The target was 2-C-methyl-D-erythritol 4-phosphate cytidylyltransferase from Verrucomicrobiota: MLSAIIVAAGTSRRMGFDKLIAPLAGAPVLQHSINAFIRSEAVNEVIIVCPEERFTQLDLTQNGTVIKRIDGGADRHNSVSNGLDALDASSTWVAVHDGARPLISQQQIVTTLKAAQRHKAATSARRITETVKRADSNQCISESVDRENLWAMETPQIFSKDLLLDAYAKVEKSQQLVTDEVSALELIGVHTYLVPNPTPNLKITYPEDLALAELLYPESE

The starting binder was a nanobody (VHH) of 117 residues: QVQLVESGGGLVQAGGSLRLSCAASGITFGFYNMAWYRQDPGKQRALVAKIHKNGIIDYDDSVKGRFTISRDNAKNTVHLQMNSLKPEDTAVYYCNADRPSRREDYWGQGTQVTVSS

Predicted complex (target, then binder):
């Protein structure tokens, strides 16, 4: 049984408006992110971590998938912990997905789940193709970064439930800030498998990302 | 130290009602999911009803419509109202508090419920 936690409690500081409710192809960004998981036959439960006022603006697919809305916490890891505490007892696999990634494909969800079932931990990811440099505190280039085997992290990130709970128990006890679930797994020495994503899966972060997402949105009705 | 103390068990005739109560101490109650499990001799504990910290409620199919779980965060208590009791409801009932994100799972000592025909 696969449960999906959709992280959507954050504010849109860089946008100046609520990016998760902004329209994309006639529906809220967050709605697309959630419905991708509701429509996946592999997913039995979707836990949406968001404010109630955001949730009431959504028109979610109704197909027998269990849908739960819960409040977020002060930081992202608190929001994920709240989602973990709401998991159905029969859950064995857990996907964590950013609410700001509305373009995730059904195939990528399935492929990432299959990889997690083989490796216990897998993440959607994309190779870095641009030249990357490190800067010093004066915004001057201080070193080149070797991009060989350098990857950009995406979601979903999918784990066996037991592994993810072990990792988050350590996060909660140490009060370490983590930016994603892969980083939480590193605290317990677990190596997450990278699953290449051949299709667009951008995180809506800046205002121009909405326009780009419109262009990338599948033209099918 | 964490303690979960059940009360309200006993002997009742089929068709009757009982109200189980569980008082929790040693935890910050609002952070925990609360549940009732039951156990027949020689079997594993089975979920009866769960009320999550966020108020979401799950029931085993065999008790839907007959049992009602509730919690009072101000009094640190969880309750199970059991109506229309049947002989097959006879079991030891355990209070449970869990918080999966911290790998915390606490149990009471159990209270016997016996339903005579």

The site comprised a strand and the loop after it (target Lys68 to Asp71), a helix and its following loop (Ser81 to Ala89), and a second helix (Asp162 to Glu172). Numbering is sequential along each chain and follows no antibody scheme. All structures were modeled, and every binding outcome was a prediction drawn from those models rather than a measurement.

At the start, the binder's CDR2 laid His52 against target Ala86, Asn54 against target Ile70 and Ile56 against target Lys68. Binder Asn33, Lys53, Pro100 and Ser101 converged on target Asp85, while Arg102 and Arg103 of CDR3 reached the acidic second helix. Each variant was built on, and compared with, the best design so far, called the incumbent.

## Variant 1: Asn54Phe

Carrying Asn54Phe, the nanobody was predicted to bind better than the starting design. The asparagine in CDR2 had touched only target Ile70. The phenyl ring kept that contact and also reached target Asn82, and elsewhere binder Arg99 formed a salt bridge with target Asp85. Broader packing by the larger side chain plausibly contributed, and the variant became the incumbent.

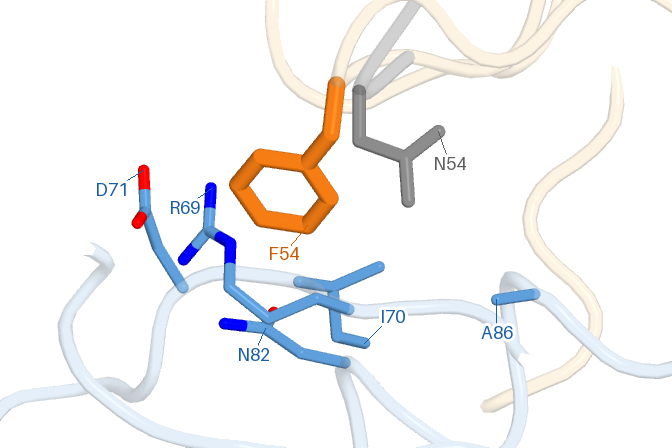
Asn54Phe is shown with the old side chain in gray, the new one in orange, and target residues, including Ile70 and Asn82, in blue. The close-ups each come from a single predicted structure, whose polar contacts are dashed; some don't hold up in repeat predictions, and the text doesn't count them.

## Variant 2: His52Phe

The predicted binding outlook for His52Phe was positive. In the incumbent, this CDR2 histidine had rested on target Ala86 and hydrogen-bonded to the backbone of target Asp85 and Ala86. Phenylalanine gave up those bonds but packed against target Ala86 and Leu87. Binder Phe54 also gained contact with target Asp85 and Ala86, although the salt bridge from binder Arg99 disappeared. The closer fit of the two rings apparently outweighed the polar losses, and Phe52 was carried forward with Phe54.

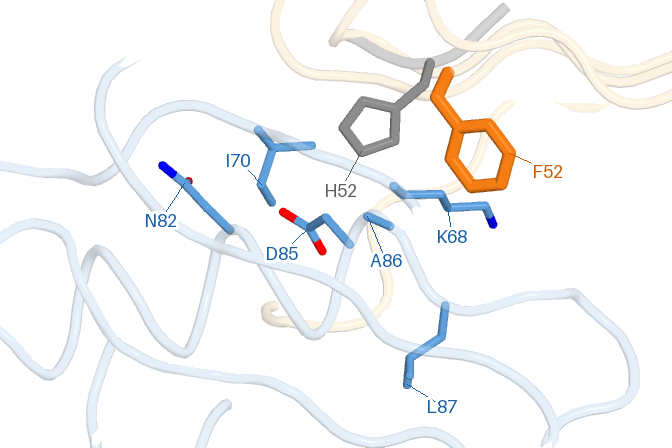
His52Phe is shown beside target Asp85, Ala86 and Leu87.

## Variant 3: Phe54Tyr + Arg102Leu

For the Phe54Tyr + Arg102Leu variant, the computed strength of binding shrank sharply. Binder Tyr54 still touched target Ile70 and Asn82, but no longer Asp85 or Ala86. In CDR3, Leu102 stayed against target Glu172 but, being uncharged, could not keep the arginine's salt bridge. Both loops had lost something, so this variant alone could not apportion the damage. The incumbent stayed.

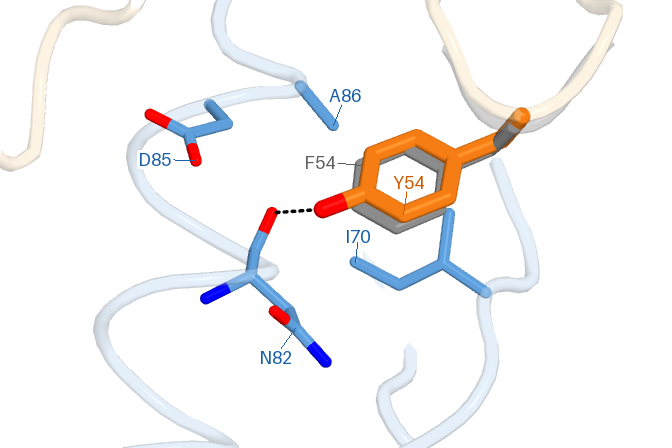
Phe54Tyr is shown among target Ile70, Asn82, Asp85 and Ala86.

## Variant 4: Lys53Tyr

The Lys53Tyr form was predicted to grip the target about as tightly as the incumbent. This CDR2 position still lay against target Asp85, but traded its salt bridge there for a hydrogen bond to the backbone of target Asn82. Binder Arg99 picked up a salt bridge to target Asp85, while binder Phe54 lost contact with target Asn82 and Asp85, and binder Ile56 with target Lys68. Gains and losses seemed to cancel, and Lys53 was retained.

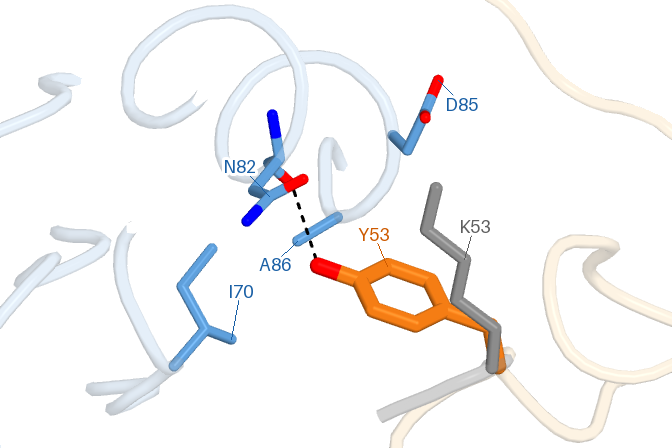
Lys53Tyr is shown next to target Asn82 and Asp85.

## Variant 5: Phe54Tyr

Phe54Tyr on its own was predicted to be a setback. The added hydroxyl allowed a hydrogen bond to target Asn82, and packing against target Ile70 and Asn82 survived, but contact with target Asp85 and Ala86 was lost. The new bond apparently did not repay that loss, so Phe54 stayed. The decline was smaller than in variant 3, which suggested that Arg102Leu had carried a cost of its own there.

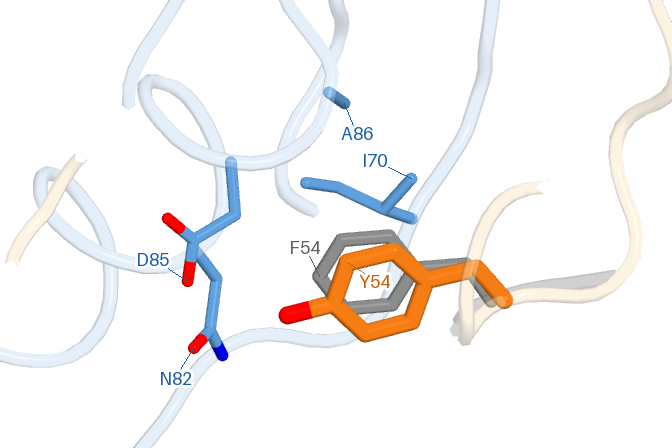
Phe54Tyr is shown with target Ile70, Asn82, Asp85 and Ala86.

## Variant 6: Arg103Tyr

Carrying Arg103Tyr, the nanobody was expected to bind far worse than the incumbent. This CDR3 arginine had formed salt bridges with target Asp162 and Asp166, hydrogen-bonded to the Asp162 backbone, and lain along target Leu165 and Ala169. Tyrosine kept only the Leu165 contact, and a new contact between binder Phe52 and target Asp85 did not compensate. Arginine probably suited this helix because it offered a long stalk for the nonpolar residues and a charged tip for the acids. The variant was dropped.

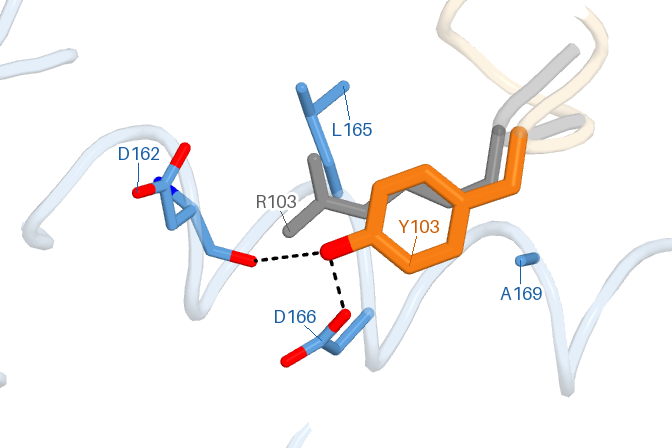
Arg103Tyr is shown facing target Asp162, Leu165, Asp166 and Ala169.

## Variant 7: Phe54Leu + Asp58His

The modeled binding outlook for Phe54Leu + Asp58His was strongly negative. Within CDR2, the smaller Leu54 held on to target Ile70 and Asn82 but lost Asp85 and Ala86. His58 removed a negative charge from beside target Asp88 without making any lasting contact, and binder Lys53 gained a hydrogen bond to target Asn82. Reduced packing may have mattered, but the contacts did not readily explain so large a fall. Neither replacement was kept.

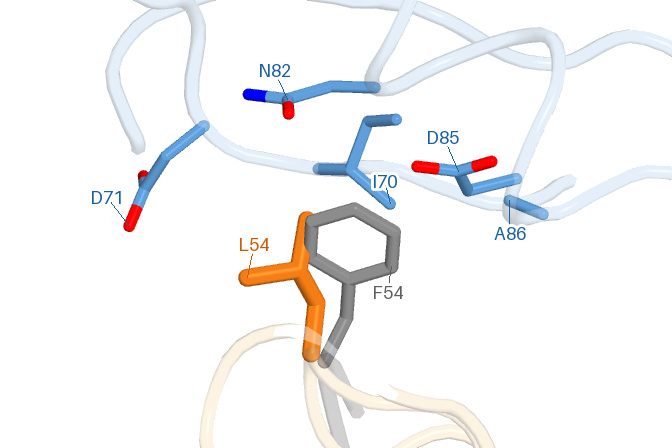
Phe54Leu is shown near target Ile70, Asn82, Asp85 and Ala86.

## Variant 8: Phe52Pro + Ser101Asp

For Phe52Pro + Ser101Asp, predicted binding strength fell steeply. The binder could not be placed reliably, so only the old contacts offered clues. Proline removed the CDR2 ring that had covered target Ala86 and Leu87. In CDR3, Ser101 had sat against target Ser81 and hydrogen-bonded to target Asp85, where an aspartate would bring two negative charges together. Either change could have been responsible, and the incumbent stood.

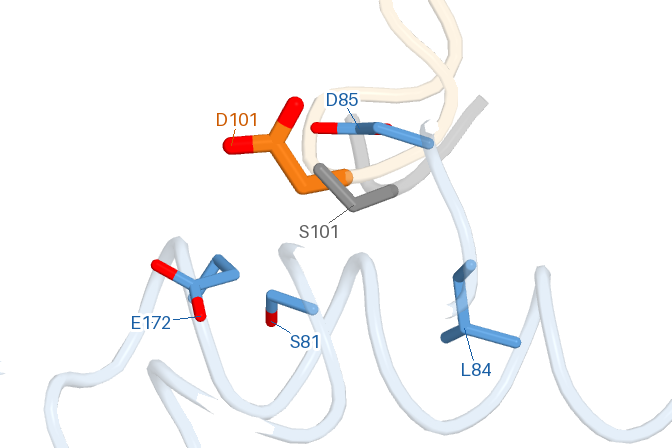
Ser101Asp is shown near target Ser81 and Asp85, with the variant laid onto the earlier design's pose.

## Variant 9: Arg102Tyr + Arg103Asn

The Arg102Tyr + Arg103Asn form was predicted to hold the target far less tightly, and its bound arrangement was uncertain. The two CDR3 arginines had supplied the salt bridges to target Glu172, Asp162 and Asp166. Neutral side chains presumably left that acidic helix without a charged partner, so both arginines were retained.

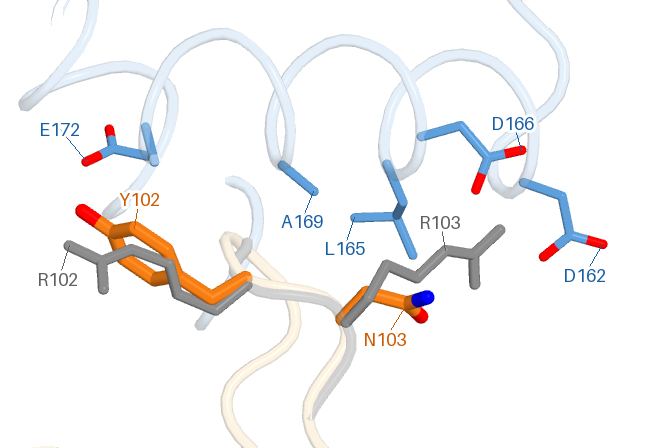
Arg102Tyr + Arg103Asn is shown on the earlier design's pose, beside target Asp162, Asp166 and Glu172.

## Variant 10: Arg99Tyr + Arg103Trp

Arg99Tyr + Arg103Trp was computed to be a major setback, and it gave no dependable model of the complex. In the incumbent's CDR3, Arg99 had only grazed target Asp85, whereas Arg103 had paired with target Asp162 and Asp166. Variant 6 made the loss of Arg103 the likelier cause, although the two replacements were not separated here. The incumbent was unchanged.

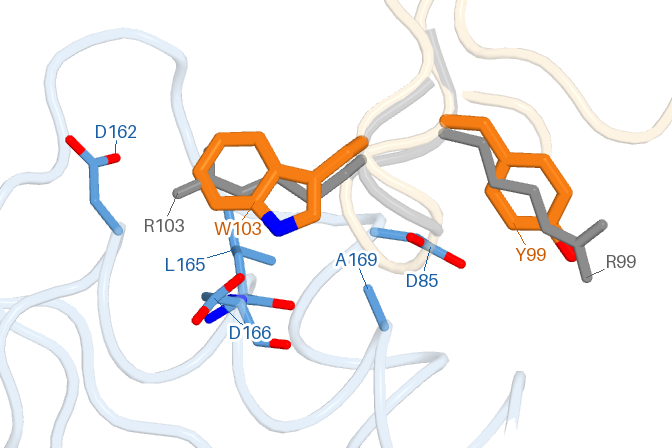
Arg99Tyr + Arg103Trp is shown with target Asp85, Asp162, Leu165 and Asp166.

## Variant 11: Phe52Tyr + Phe54Gln

Carrying Phe52Tyr + Phe54Gln, the nanobody was predicted to bind better than the incumbent. Binder Tyr52 kept a ring on target Ala86 and exchanged packing against target Leu87 for a hydrogen bond to its backbone. Binder Gln54 left target Asn82, Asp85 and Ala86, lying instead against Ile70 and Asp71 and hydrogen-bonding to the Asp71 backbone. Binder Arg103 also gained packing against target Asp162.

Loops often leave backbone groups free to take a partner, and satisfying two of them may have more than repaid the lost packing. Neither replacement could be credited alone, and both entered the new incumbent.

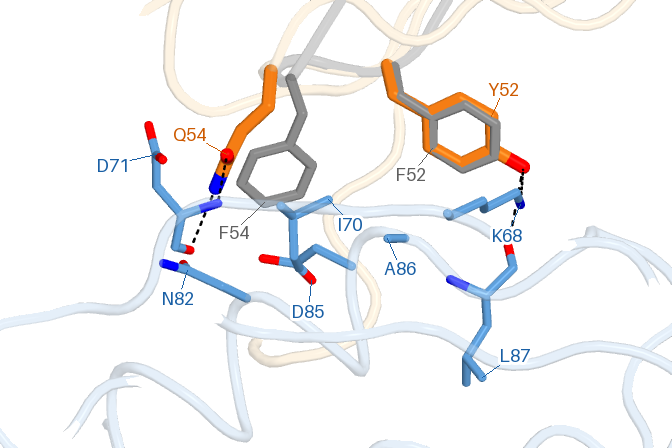
Phe52Tyr + Phe54Gln is shown against target Ile70, Asp71, Ala86 and Leu87.

## Variant 12: Ile56Leu + Asp58Arg

The predicted binding outlook for Ile56Leu + Asp58Arg was neutral. In CDR2, Leu56 leaned on target Lys68 as isoleucine had. Arg58 replaced a like-charge pairing near target Asp88 with packing and a salt bridge. That looked favorable, and the contacts did not explain the lack of gain, although exposed salt bridges often earn little because water competes for both charges. The pair was not adopted.

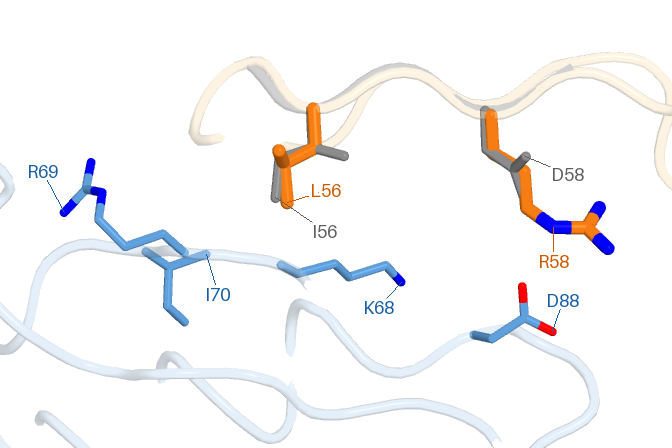
Ile56Leu + Asp58Arg is shown beside target Lys68 and Asp88.

## Variant 13: Arg102Lys

For the Arg102Lys variant, the expected strength of binding persisted. Lysine reproduced both the packing and the salt bridge with target Glu172. Taken with the apparent cost of leucine, this suggested that the CDR3 position needed a positive charge more than arginine in particular. With no advantage to the change, Arg102 stayed.

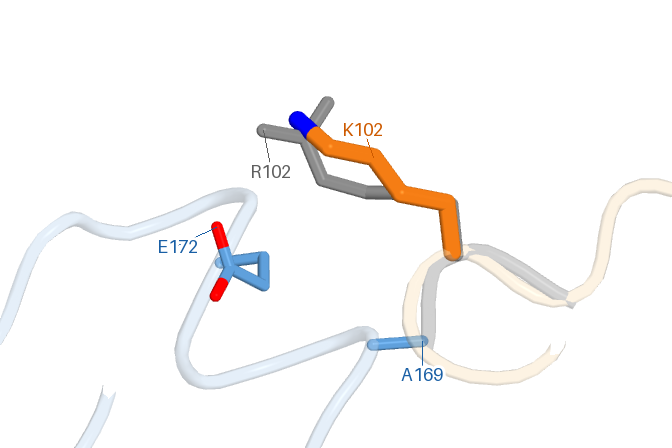
Arg102Lys is shown next to target Ala169 and Glu172.

## Variant 14: Ser101Lys

The Ser101Lys form was predicted to grip the target far less tightly, and no trustworthy placement emerged. The CDR3 serine had nestled against target Ser81, bonded to target Asp85 through both side chain and backbone, and made a backbone-to-backbone hydrogen bond with target Ala169. Despite the acids nearby, lysine was probably too long for this snug position. Ser101 was kept.

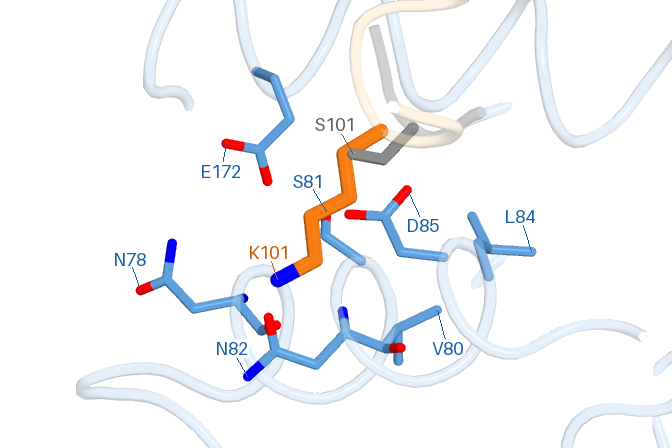
Ser101Lys is shown on the earlier design's pose, among target Ser81, Leu84, Asp85 and Glu172.

## Variant 15: Ile56Asp + Pro100Asn

Ile56Asp + Pro100Asn was predicted to be a severe setback, with the binding geometry left unresolved. Ile56 in CDR2 had lain against target Lys68, and Pro100 in CDR3 against target Asp85 and Leu165. An aspartate might in principle have paired with the lysine, but both replacements removed nonpolar surface, and losing proline may also have loosened CDR3. Their effects could not be separated, and neither was kept.

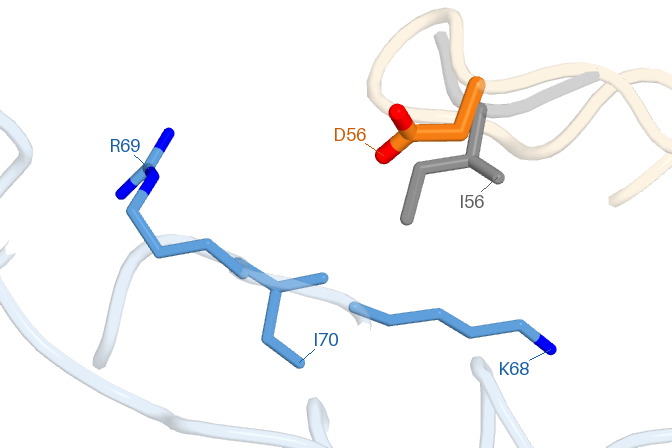
Ile56Asp is shown on the earlier design's pose, near target Lys68, Arg69 and Ile70.

## Variant 16: Pro100Asp

Carrying Pro100Asp, the nanobody was expected to bind far worse, and it could not be positioned with confidence. The replacement removed the rigid CDR3 ring that had touched target Asp85 and Leu165, and put an acid in an already acidic neighborhood. Lost packing, added flexibility and repulsion were all plausible causes. Pro100 remained.

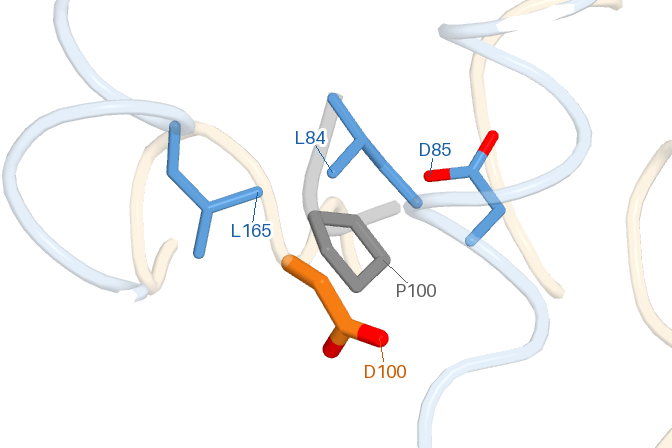
Pro100Asp is shown with target Leu84, Asp85 and Leu165.

## Variant 17: Tyr52Val

The computed binding outlook for Tyr52Val was strongly negative. Valine in CDR2 still touched target Ala86 but could not hydrogen-bond to the backbone of target Leu87. Binder Arg103 also lost its packing against target Asp162, while binder Lys53 gained a hydrogen bond to target Asn82. The position seemed to reward a side chain that reached target Leu87, as phenylalanine and tyrosine had, so Tyr52 was retained.

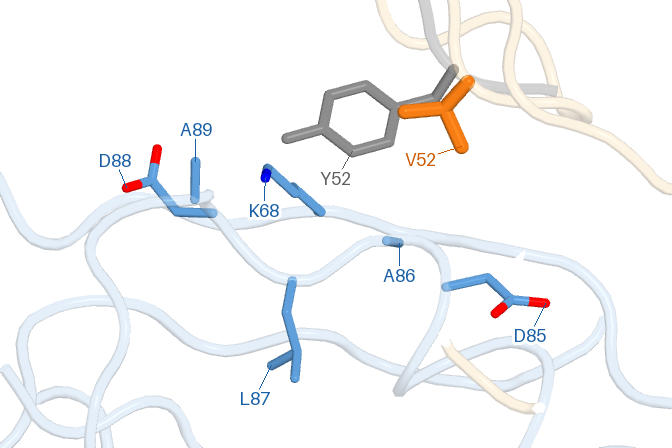
Tyr52Val is shown beside target Ala86, Leu87 and Asp88.

## The best design and its interface

The best design overall was variant 11: QVQLVESGGGLVQAGGSLRLSCAASGITFGFYNMAWYRQDPGKQRALVAKIYKQGIIDYDDSVKGRFTISRDNAKNTVHLQMNSLKPEDTAVYYCNADRPSRREDYWGQGTQVTVSS

It differed from the start by His52Tyr + Asn54Gln and was predicted to bind far better, with a confidently modeled interface.

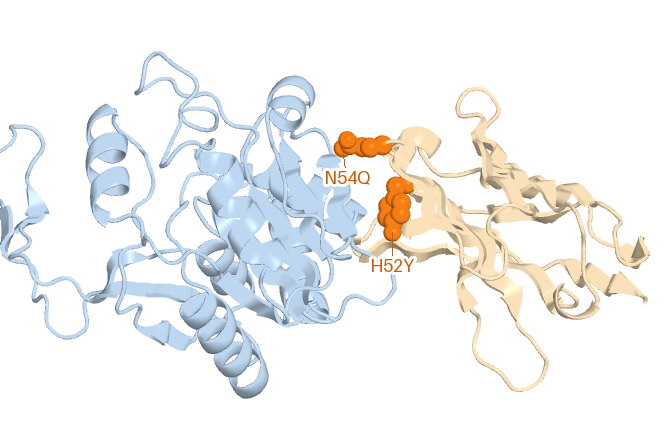
The whole final complex is shown with the target in pale blue, the binder in pale orange, and the side chains of His52Tyr + Asn54Gln as orange spheres.

In CDR3, the predictions favored compact residues at target Asp85 and positive charges along the acidic helix. That meant proline at binder position 100, a small hydrogen-bonding serine at 101, arginine or lysine at 102 for target Glu172, and arginine at 103 for target Asp162 and Asp166.

In CDR2, they favored a six-membered aromatic ring at 52, reaching target Ala86 and Leu87. The best combination paired Tyr52 with Gln54, each bonded to target backbone, while phenylalanine at 54 had outranked asparagine and tyrosine. Binder positions 53, 56 and 58 accepted Lys53Tyr or Ile56Leu + Asp58Arg without predicted gain. Asn33 in CDR1, bonded to the backbone of target Asp85, was never varied.

The predictions argued against shrinking binder residue 52, placing an acid at 100 or a long side chain at 101, and removing the positive charge at 103 or, probably, at 102.